Editing a nanobody against an Amycolatopsis quinol monooxygenase

The target is a quinol monooxygenase from Amycolatopsis, or possibly one domain of it. The site spans a helical surface, a neighbouring strand and the loop leading into that strand.

Target sequence: MTVAQIAYIRPKAGKEAEVEQLLRGLVDAARQEEGTLLYLLNKREDEFVFYEMFADLDALKVHSGNDALRGLVARADELLEGGITVDKVSYIDGAGRFN

The binder is a nanobody with this starting sequence: DVQLVESGGGLVQAGGSLRVSCAASGRTDDILLVGWFRQAPGKEREFVAAIFLISEVTYYADSVKGRFTISRDSAKNTVYLQMNSLKPEDTAVYYCAAVESGRRFTLKRPDTYDYWGQGTQVTVSS

Backbone model:
């Protein structure tokens, strides 16, 4: 069963560039994960937003254990305003084209 | 409306082992993760360990790595903390706490946890 979630990450003032670099590292790790179907890094005013899809629960477990993500979670108090938000959502349907 | 109840605390000799439990009831479907904190007299609550309930990814404070193991039994809605090689400095009230999905959190900060148990006393004698 496909697993979907949305994550929100707000850097502390002065940490924006460092946080973006770390989040790009998460995307790099996701590129190596066969079960990570979608991992989109987006930004609004003062917050980064991930749209994430995984092939199944095992794929989520692999992603959740990767070193880049574990590193970010470990440093959240240092780098982030208030921490991380993860919204669990139910996948219904989707379409995508990437070149 | 989530309720968390700790159990399994007690007195144990240094070098010994103890397992504490955190049983969850109520609207538990929305819980993202469970963490254990501890508080010694005159000290602030400190992070011990956490587990994300679905992925089962775990995190530990440096002071307990290699000695403590957090795990869960999804059939019983229960999270365990197995504490081995206990030291007198592990003496504290141990609290379990939970973060709801969609809430902003930082694993190590108690003020980001939405629900708390009453605590269970662990005393390690020398």
């Amino acid at each position: 069963m496909t697993v979907a979630q949305i994550a929100y990450i707000r850097p502390k003032a002065g940490k924006e560039a460092e946080v973006e670099q770390l989040l790009r590292g998460l995307v790099d790790a996701a590129r190596q994960e066969e079960g990570t179907l979608l991992y989109l890094l987006n930004k609004r005013e003062d917050e980064f937003v991930f749209y994430e899809m995984f092939a199944d629960l095992d794929a989520l477990k692999v992603h959740s254990g990767n070193d880049a993500l574990r590193g970010l979670v470990a440093r959240a108090d240092e780098l982030l305003e208030g921490g991380i938000t993860v919204d669990k959502v139910s996948y219904i349907d989707g379409a995508g084209r990437f070149n | 409306d989530v309720q968390l109840v700790e159990s399994g605390g007690g007195l144990v000799q240094a070098g010994g082992s103890l397992r504490v439990s955190c049983a969850a009831s109520g609207r538990t479907d929305d819980i993202l993760l469970v963490g254990w904190f501890r508080q010694a007299p005159g000290k602030e609550r400190e992070f011990v360990a956490a587990i994300f309930l679905i992925s089962e990814v775990t995190y530990y404070a440096d002071s307990v790595k290699g000695r403590f193991t957090i795990s869960r039994d999804s059939a019983k809605n229960t999270v365990y903390l197995q504490m081995n090689s206990l030291k007198p400095e592990d003496t504290a009230v141990y609290y379990c706490a939970a973060v709801e999905s969609g809430r902003r959190f930082t694993l190590k900060r108690p003020d980001t946890y939405d629900y708390w148990g009453q605590g269970t006393q662990v005393t390690v004698s020398s």

All structures and binding effects described here are computed predictions, not measurements. Numbering runs sequentially along each chain, without an antibody scheme, and residues belong to the binder unless marked as the target's. Each design is made from, and compared with, the best so far, called the incumbent.

Q: G102, in CDR3, forms a backbone-to-backbone hydrogen bond with target V86. What does G102→H do?

A: The design is predicted to bind about as well, so the incumbent stays. Histidine keeps the bond, which needs no particular side chain.

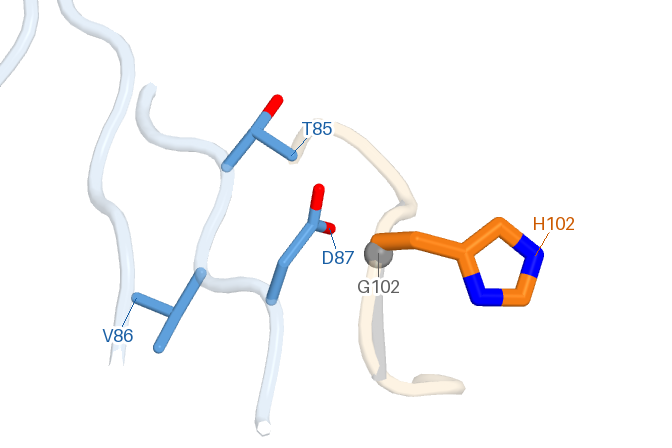
G102→H beside target T85, V86 and D87, with the old side chain in gray, the new in orange and target residues in blue. Dashes in these pictures mark polar contacts in a single prediction; some don't hold up in repeat predictions, and the text doesn't count them.

Q: S55, in CDR2, rests against target K61. How does S55→L fare?

A: It is predicted to bind far worse and is dropped. No reliable binding position emerges. Leucine's bulk may be hard to accommodate with the rest of the binder unchanged.

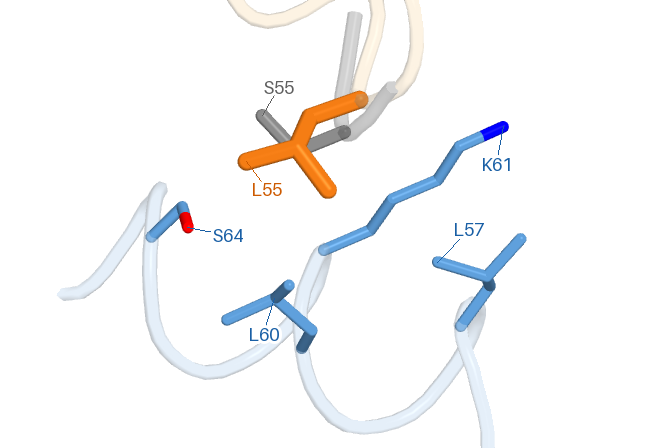
S55→L near target L57, L60, K61 and S64.

Q: In CDR2, the T58 backbone hydrogen-bonds to target R70, and Y59 lies against target R70 and V73. In CDR3, R104 forms a salt bridge with target E47, sits near positive target R10, and contacts target G82 and G83, bonding to the latter's backbone. What follows from T58→V, Y59→M and R104→K?

A: Predicted binding is about the same, and none is kept. V58 retains the backbone bond, while M59 shifts to target A74. K104 loses the salt bridge and hydrogen bond but still holds a positive charge near target R10.

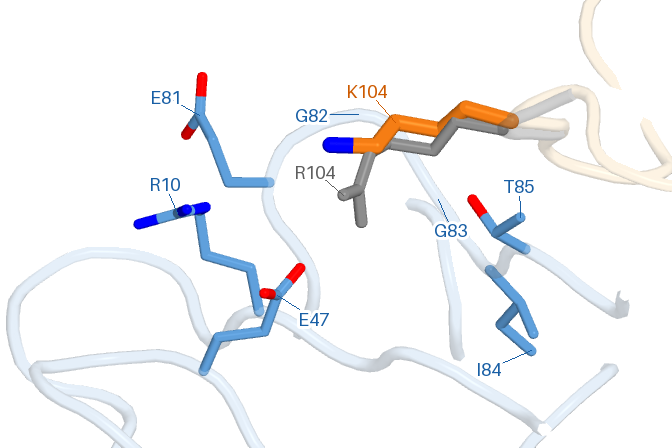
R104→K near target R10, E47, G82 and G83.

Q: T112, in CDR3, only grazes target G82. Does T112→V matter?

A: Predicted binding hardly moves, and the incumbent stands. V112 has no stable target contact, suggesting a peripheral position. Elsewhere, T106 gains a hydrogen bond to target D77, while S101 loses its bonds to the backbone of target V86 and K88.

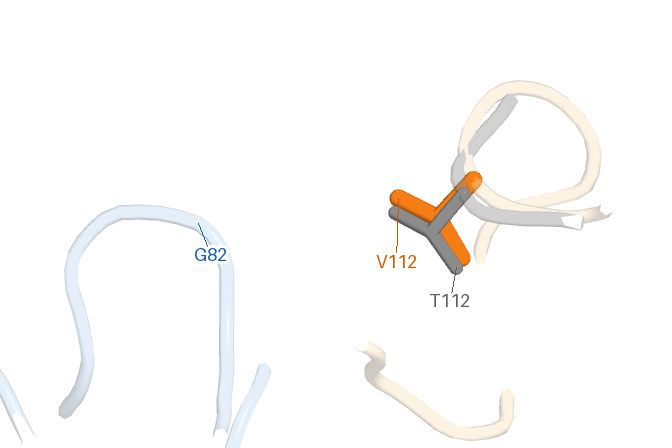
T112→V beside target G82.

Q: V57, in CDR2, sits against target S64. What happens with V57→H?

A: This design is predicted to bind worse, so valine stays. The complex cannot be modelled with confidence, but a larger, more polar ring may fit poorly against this helix.

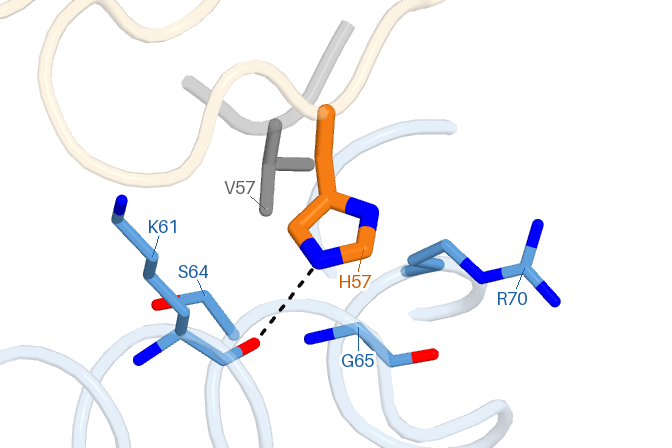
V57→H near target K61, S64, G65 and R70.

Q: R109, in CDR3, leans on target D77 and forms a salt bridge with it. What is the effect of R109→Q?

A: The design is predicted to bind much as before and is not adopted. Q109 still touches target D77 and hydrogen-bonds to it, as does T106. These neutral bonds may make up for the lost charge pair.

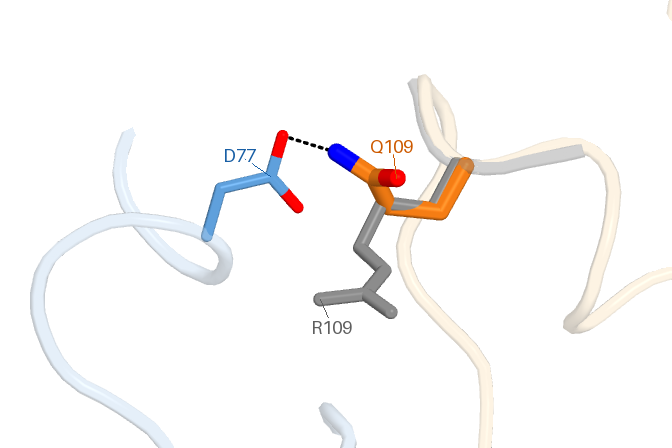
R109→Q beside target D77.

Q: In CDR2, I54 touches target L57 and S55 touches target K61. In CDR3, F105 lies against target I84, their backbones hydrogen-bonded. How do I54→L, S55→L and F105→Y fare together?

A: Predicted binding is roughly level, leaving the incumbent in place. Y105 keeps both interactions, L54 has no lasting contact, and L55 meets target L60. The R109 salt bridge is lost. Since S55→L alone is so costly, its effect seems to depend on context, though either companion edit could be responsible.

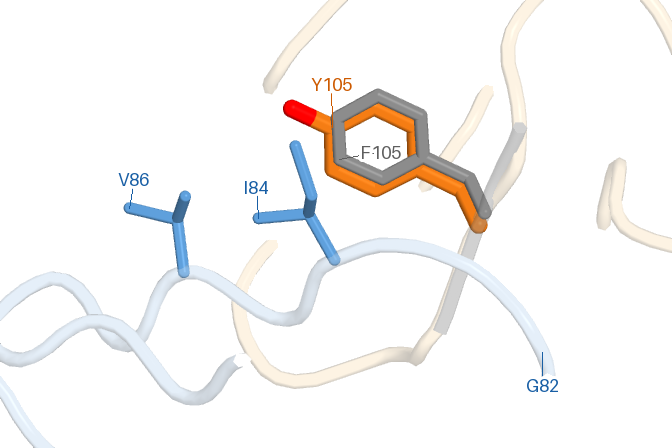
F105→Y near target G82, I84 and V86.

Q: Y59 contacts target R70 and V73, R104 pairs with target E47, and F105 lies on target I84. What comes of Y59→S, R104→H and F105→D?

A: The design is predicted to bind far worse and is discarded, with no dependable model of the complex. Removing two aromatic rings from largely hydrophobic patches is a plausible cause, but no single edit can be blamed.

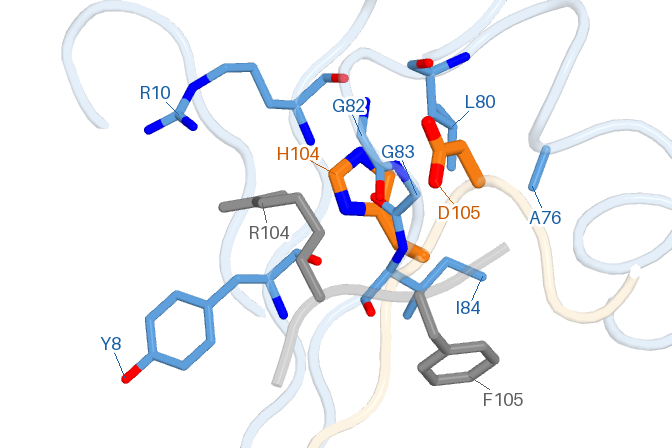
R104→H and F105→D near target R10, G82, G83 and I84.

Q: R103, in CDR3, lightly brushes target I84 and T85. What does R103→N change?

A: Predicted binding is essentially unchanged, and the edit is not kept. Asparagine brushes the same residues, so this side chain probably contributes little.

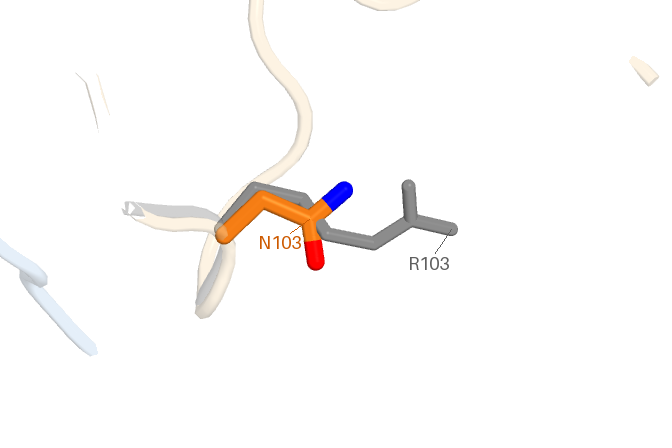
R103→N on the binder.

Q: Y59 rests on target R70 and V73. How does the larger ring of Y59→W fare?

A: The design is predicted to bind worse, and tyrosine stays. W59 keeps target V73 but leaves target R70 for target A76 and I84. The T58 bond to target R70 and the S55 contact with target K61 also go, suggesting that the ring displaces CDR2.

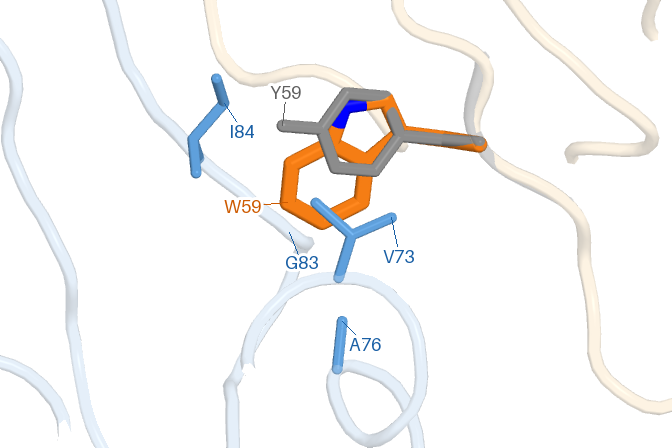
Y59→W near target V73, A76, G83 and I84.

Q: R104 lies along target G82 and G83, paired with target E47 and close to target R10. What does R104→Q do?

A: The design is predicted to bind better and becomes the incumbent. Q104 touches target G82 and hydrogen-bonds to the backbone of target E81. Relief from repulsion by target R10, perhaps helped by the new bond, seems to outweigh the lost salt bridge. That fits the earlier lysine design, which keeps the charge and shows no gain.

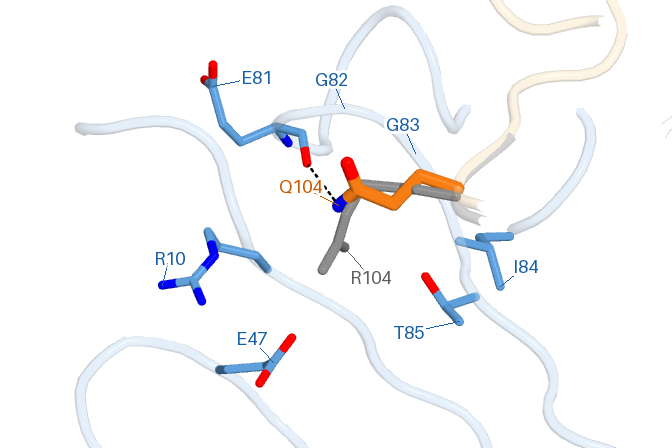
R104→Q near target R10, E47, E81 and G82.

Q: I31, in CDR1, grazes target K88. In CDR3, L107 sits against target V73 and K108 just reaches target A74. What follows from I31→D, L107→I and K108→M?

A: This combination is predicted to bind far worse and is dropped. With no trustworthy placement, contacts cannot explain the result. Isoleucine's different branching might disturb the fit at target V73, but the other edits could equally be at fault.

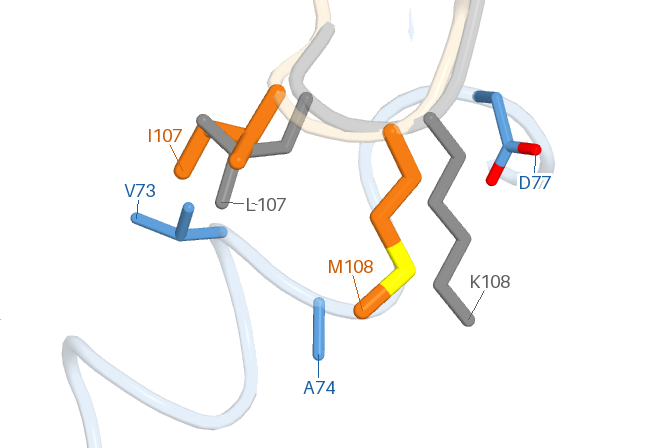
L107→I and K108→M near target V73, A74 and D77.

Q: Y59 lays its aromatic ring against target R70 and V73. What about Y59→L?

A: The leucine design is predicted to bind worse and is set aside. L59 touches target V73 and A74, while V57 picks up contact with target R70. A shorter side chain probably covers this surface less well than tyrosine does.

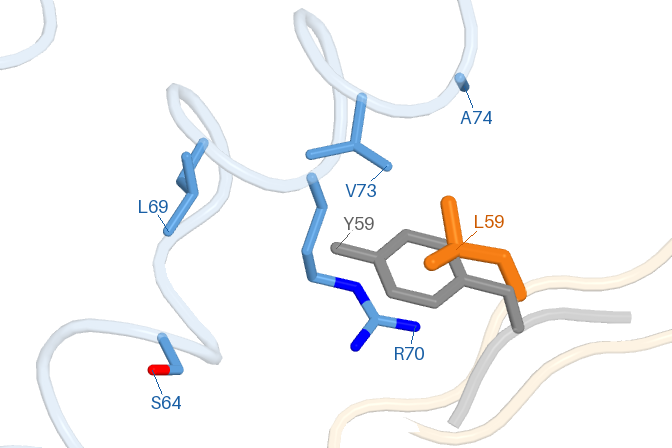
Y59→L near target R70, V73 and A74.

Q: With Y59 still against target R70 and V73, how does Y59→R fare?

A: It is predicted to bind far worse, so the incumbent holds. No convincing complex emerges. Arginine would bring positive charge beside target R70 and onto hydrophobic target V73, both probably unfavorable.

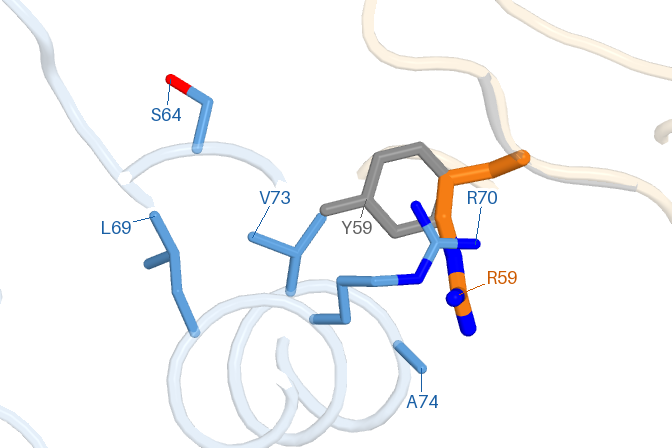
Y59→R near target L69, R70 and V73.

Q: L32, in CDR1, contacts target V86. What is the effect of L32→F?

A: The design is predicted to bind better, and F32 joins Q104 in the incumbent. In this model, F32 has no persistent target contact. T106 gains a hydrogen bond to target D77, and K108 gains one to the backbone of target A74. Meanwhile, S101 and G102 lose their bonds to target V86, and Q104 loses its bond to target E81. These mixed changes do not clearly explain the gain.

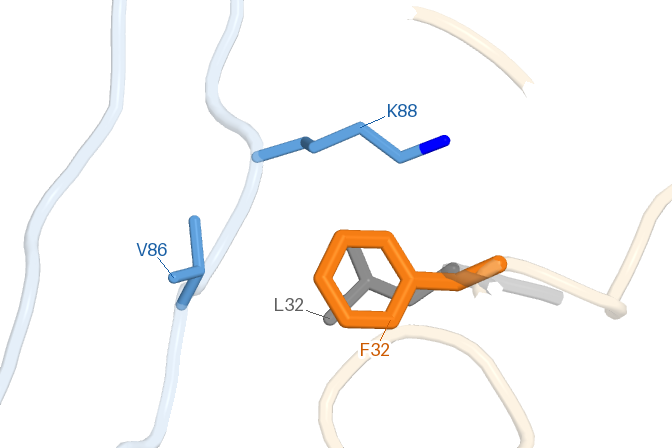
L32→F near target V86 and K88.

Q: In the incumbent, I54 only skims target L57, L60, K61 and K88. Q104 rests on target G82 and G83, and K108 bonds to the backbone of target A74. What do I54→E, Q104→P and K108→P do?

A: The design is predicted to bind better, and all three edits carry forward. E54 lies against target L57 and L60 and forms a salt bridge with target K88. Both prolines touch the target only lightly, while the G102 bond to target V86 and the R109 salt bridge with target D77 return. The new charge pair may help, and the prolines may stiffen CDR3, but their contributions cannot be separated.

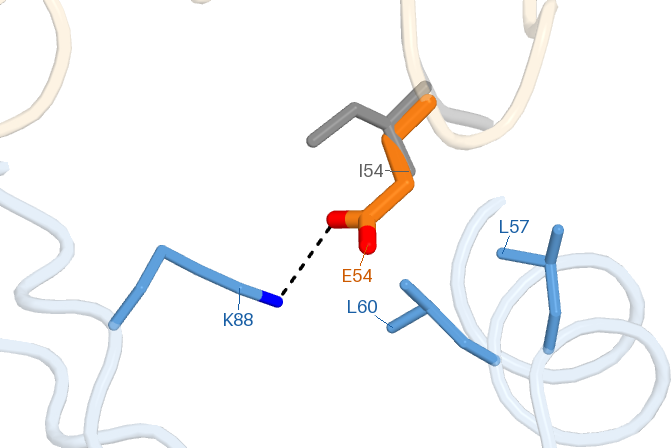
I54→E near target L57, L60 and K88.

Q: F52, in CDR2, now has no stable target contact. P104 skims target G82 through T85, and F105 lies on target I84 with a backbone bond. What comes of F52→V, P104→F and F105→H?

A: The design is predicted to bind far worse and is rejected. Its placement is too uncertain to read contacts from. Lost hydrophobic contact at target I84 or altered loop shape could contribute.

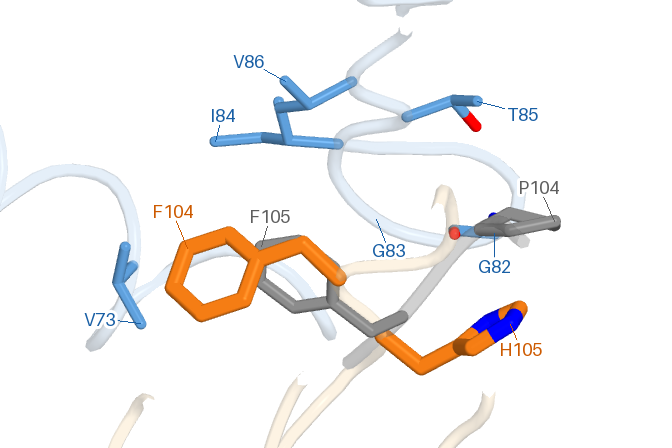
P104→F and F105→H near target G82, G83, I84 and T85.

Q: S101, in CDR3, makes no consistent target contact in the incumbent. What does S101→N do?

A: The design is predicted to bind about equally well, so serine stays. N101 only brushes target K88, apparently too lightly to matter.

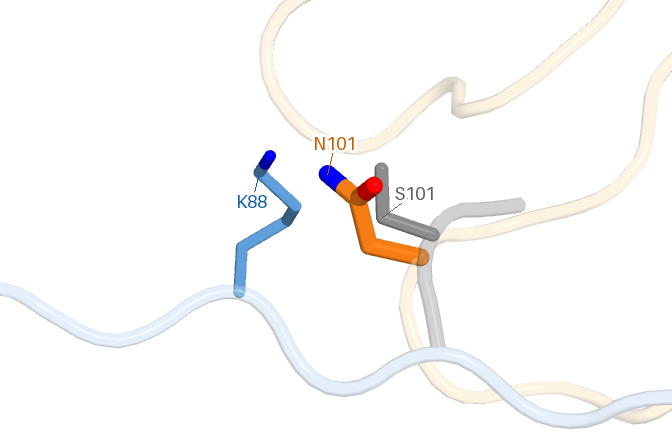
S101→N beside target K88.

The best design overall carries L32→F, I54→E, R104→P (by way of glutamine) and K108→P. It is predicted to bind far better than the start, and its interface is modelled with confidence, here with F32 against target V86.

Final sequence: DVQLVESGGGLVQAGGSLRVSCAASGRTDDIFLVGWFRQAPGKEREFVAAIFLESEVTYYADSVKGRFTISRDSAKNTVYLQMNSLKPEDTAVYYCAAVESGRPFTLPRPDTYDYWGQGTQVTVSS

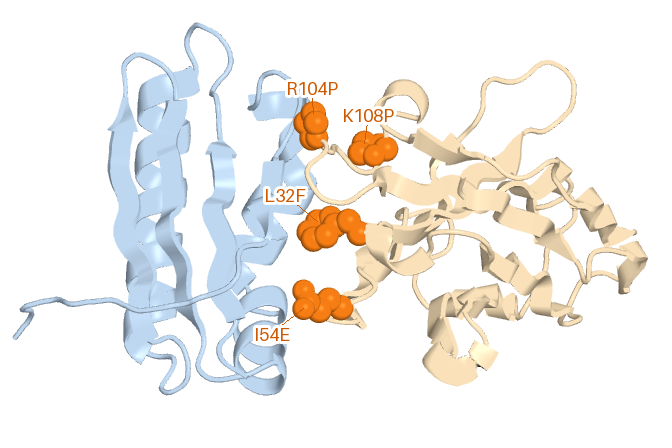
The whole final complex, with the target in pale blue, the binder in pale orange and side chains that differ from the start as orange spheres.

Along the target's strand and adjoining loop, the predictions favor backbone hydrogen bonds from G102 and F105 to target V86 and I84, with an aromatic side chain at 105 and phenylalanine at 32. On the helices, they favor tyrosine at 59 across target R70 and V73, with compact residues at 55 and 57. The best design also keeps L107 on target V73 and polar partners for target D77 at 106 and 109, where glutamine can replace arginine. An uncharged residue suits 104, near target R10. Glutamine helps there on its own, while proline is supported only together with P108 and the E54 that pairs with target K88.

The predictions argue against tryptophan, leucine and especially arginine at 59, histidine at 57, leucine at 55 as a lone edit, and positive charge at 104. Designs with aspartate or histidine at 105, or isoleucine at 107, are also predicted to bind far worse, though those edits are seen only alongside others.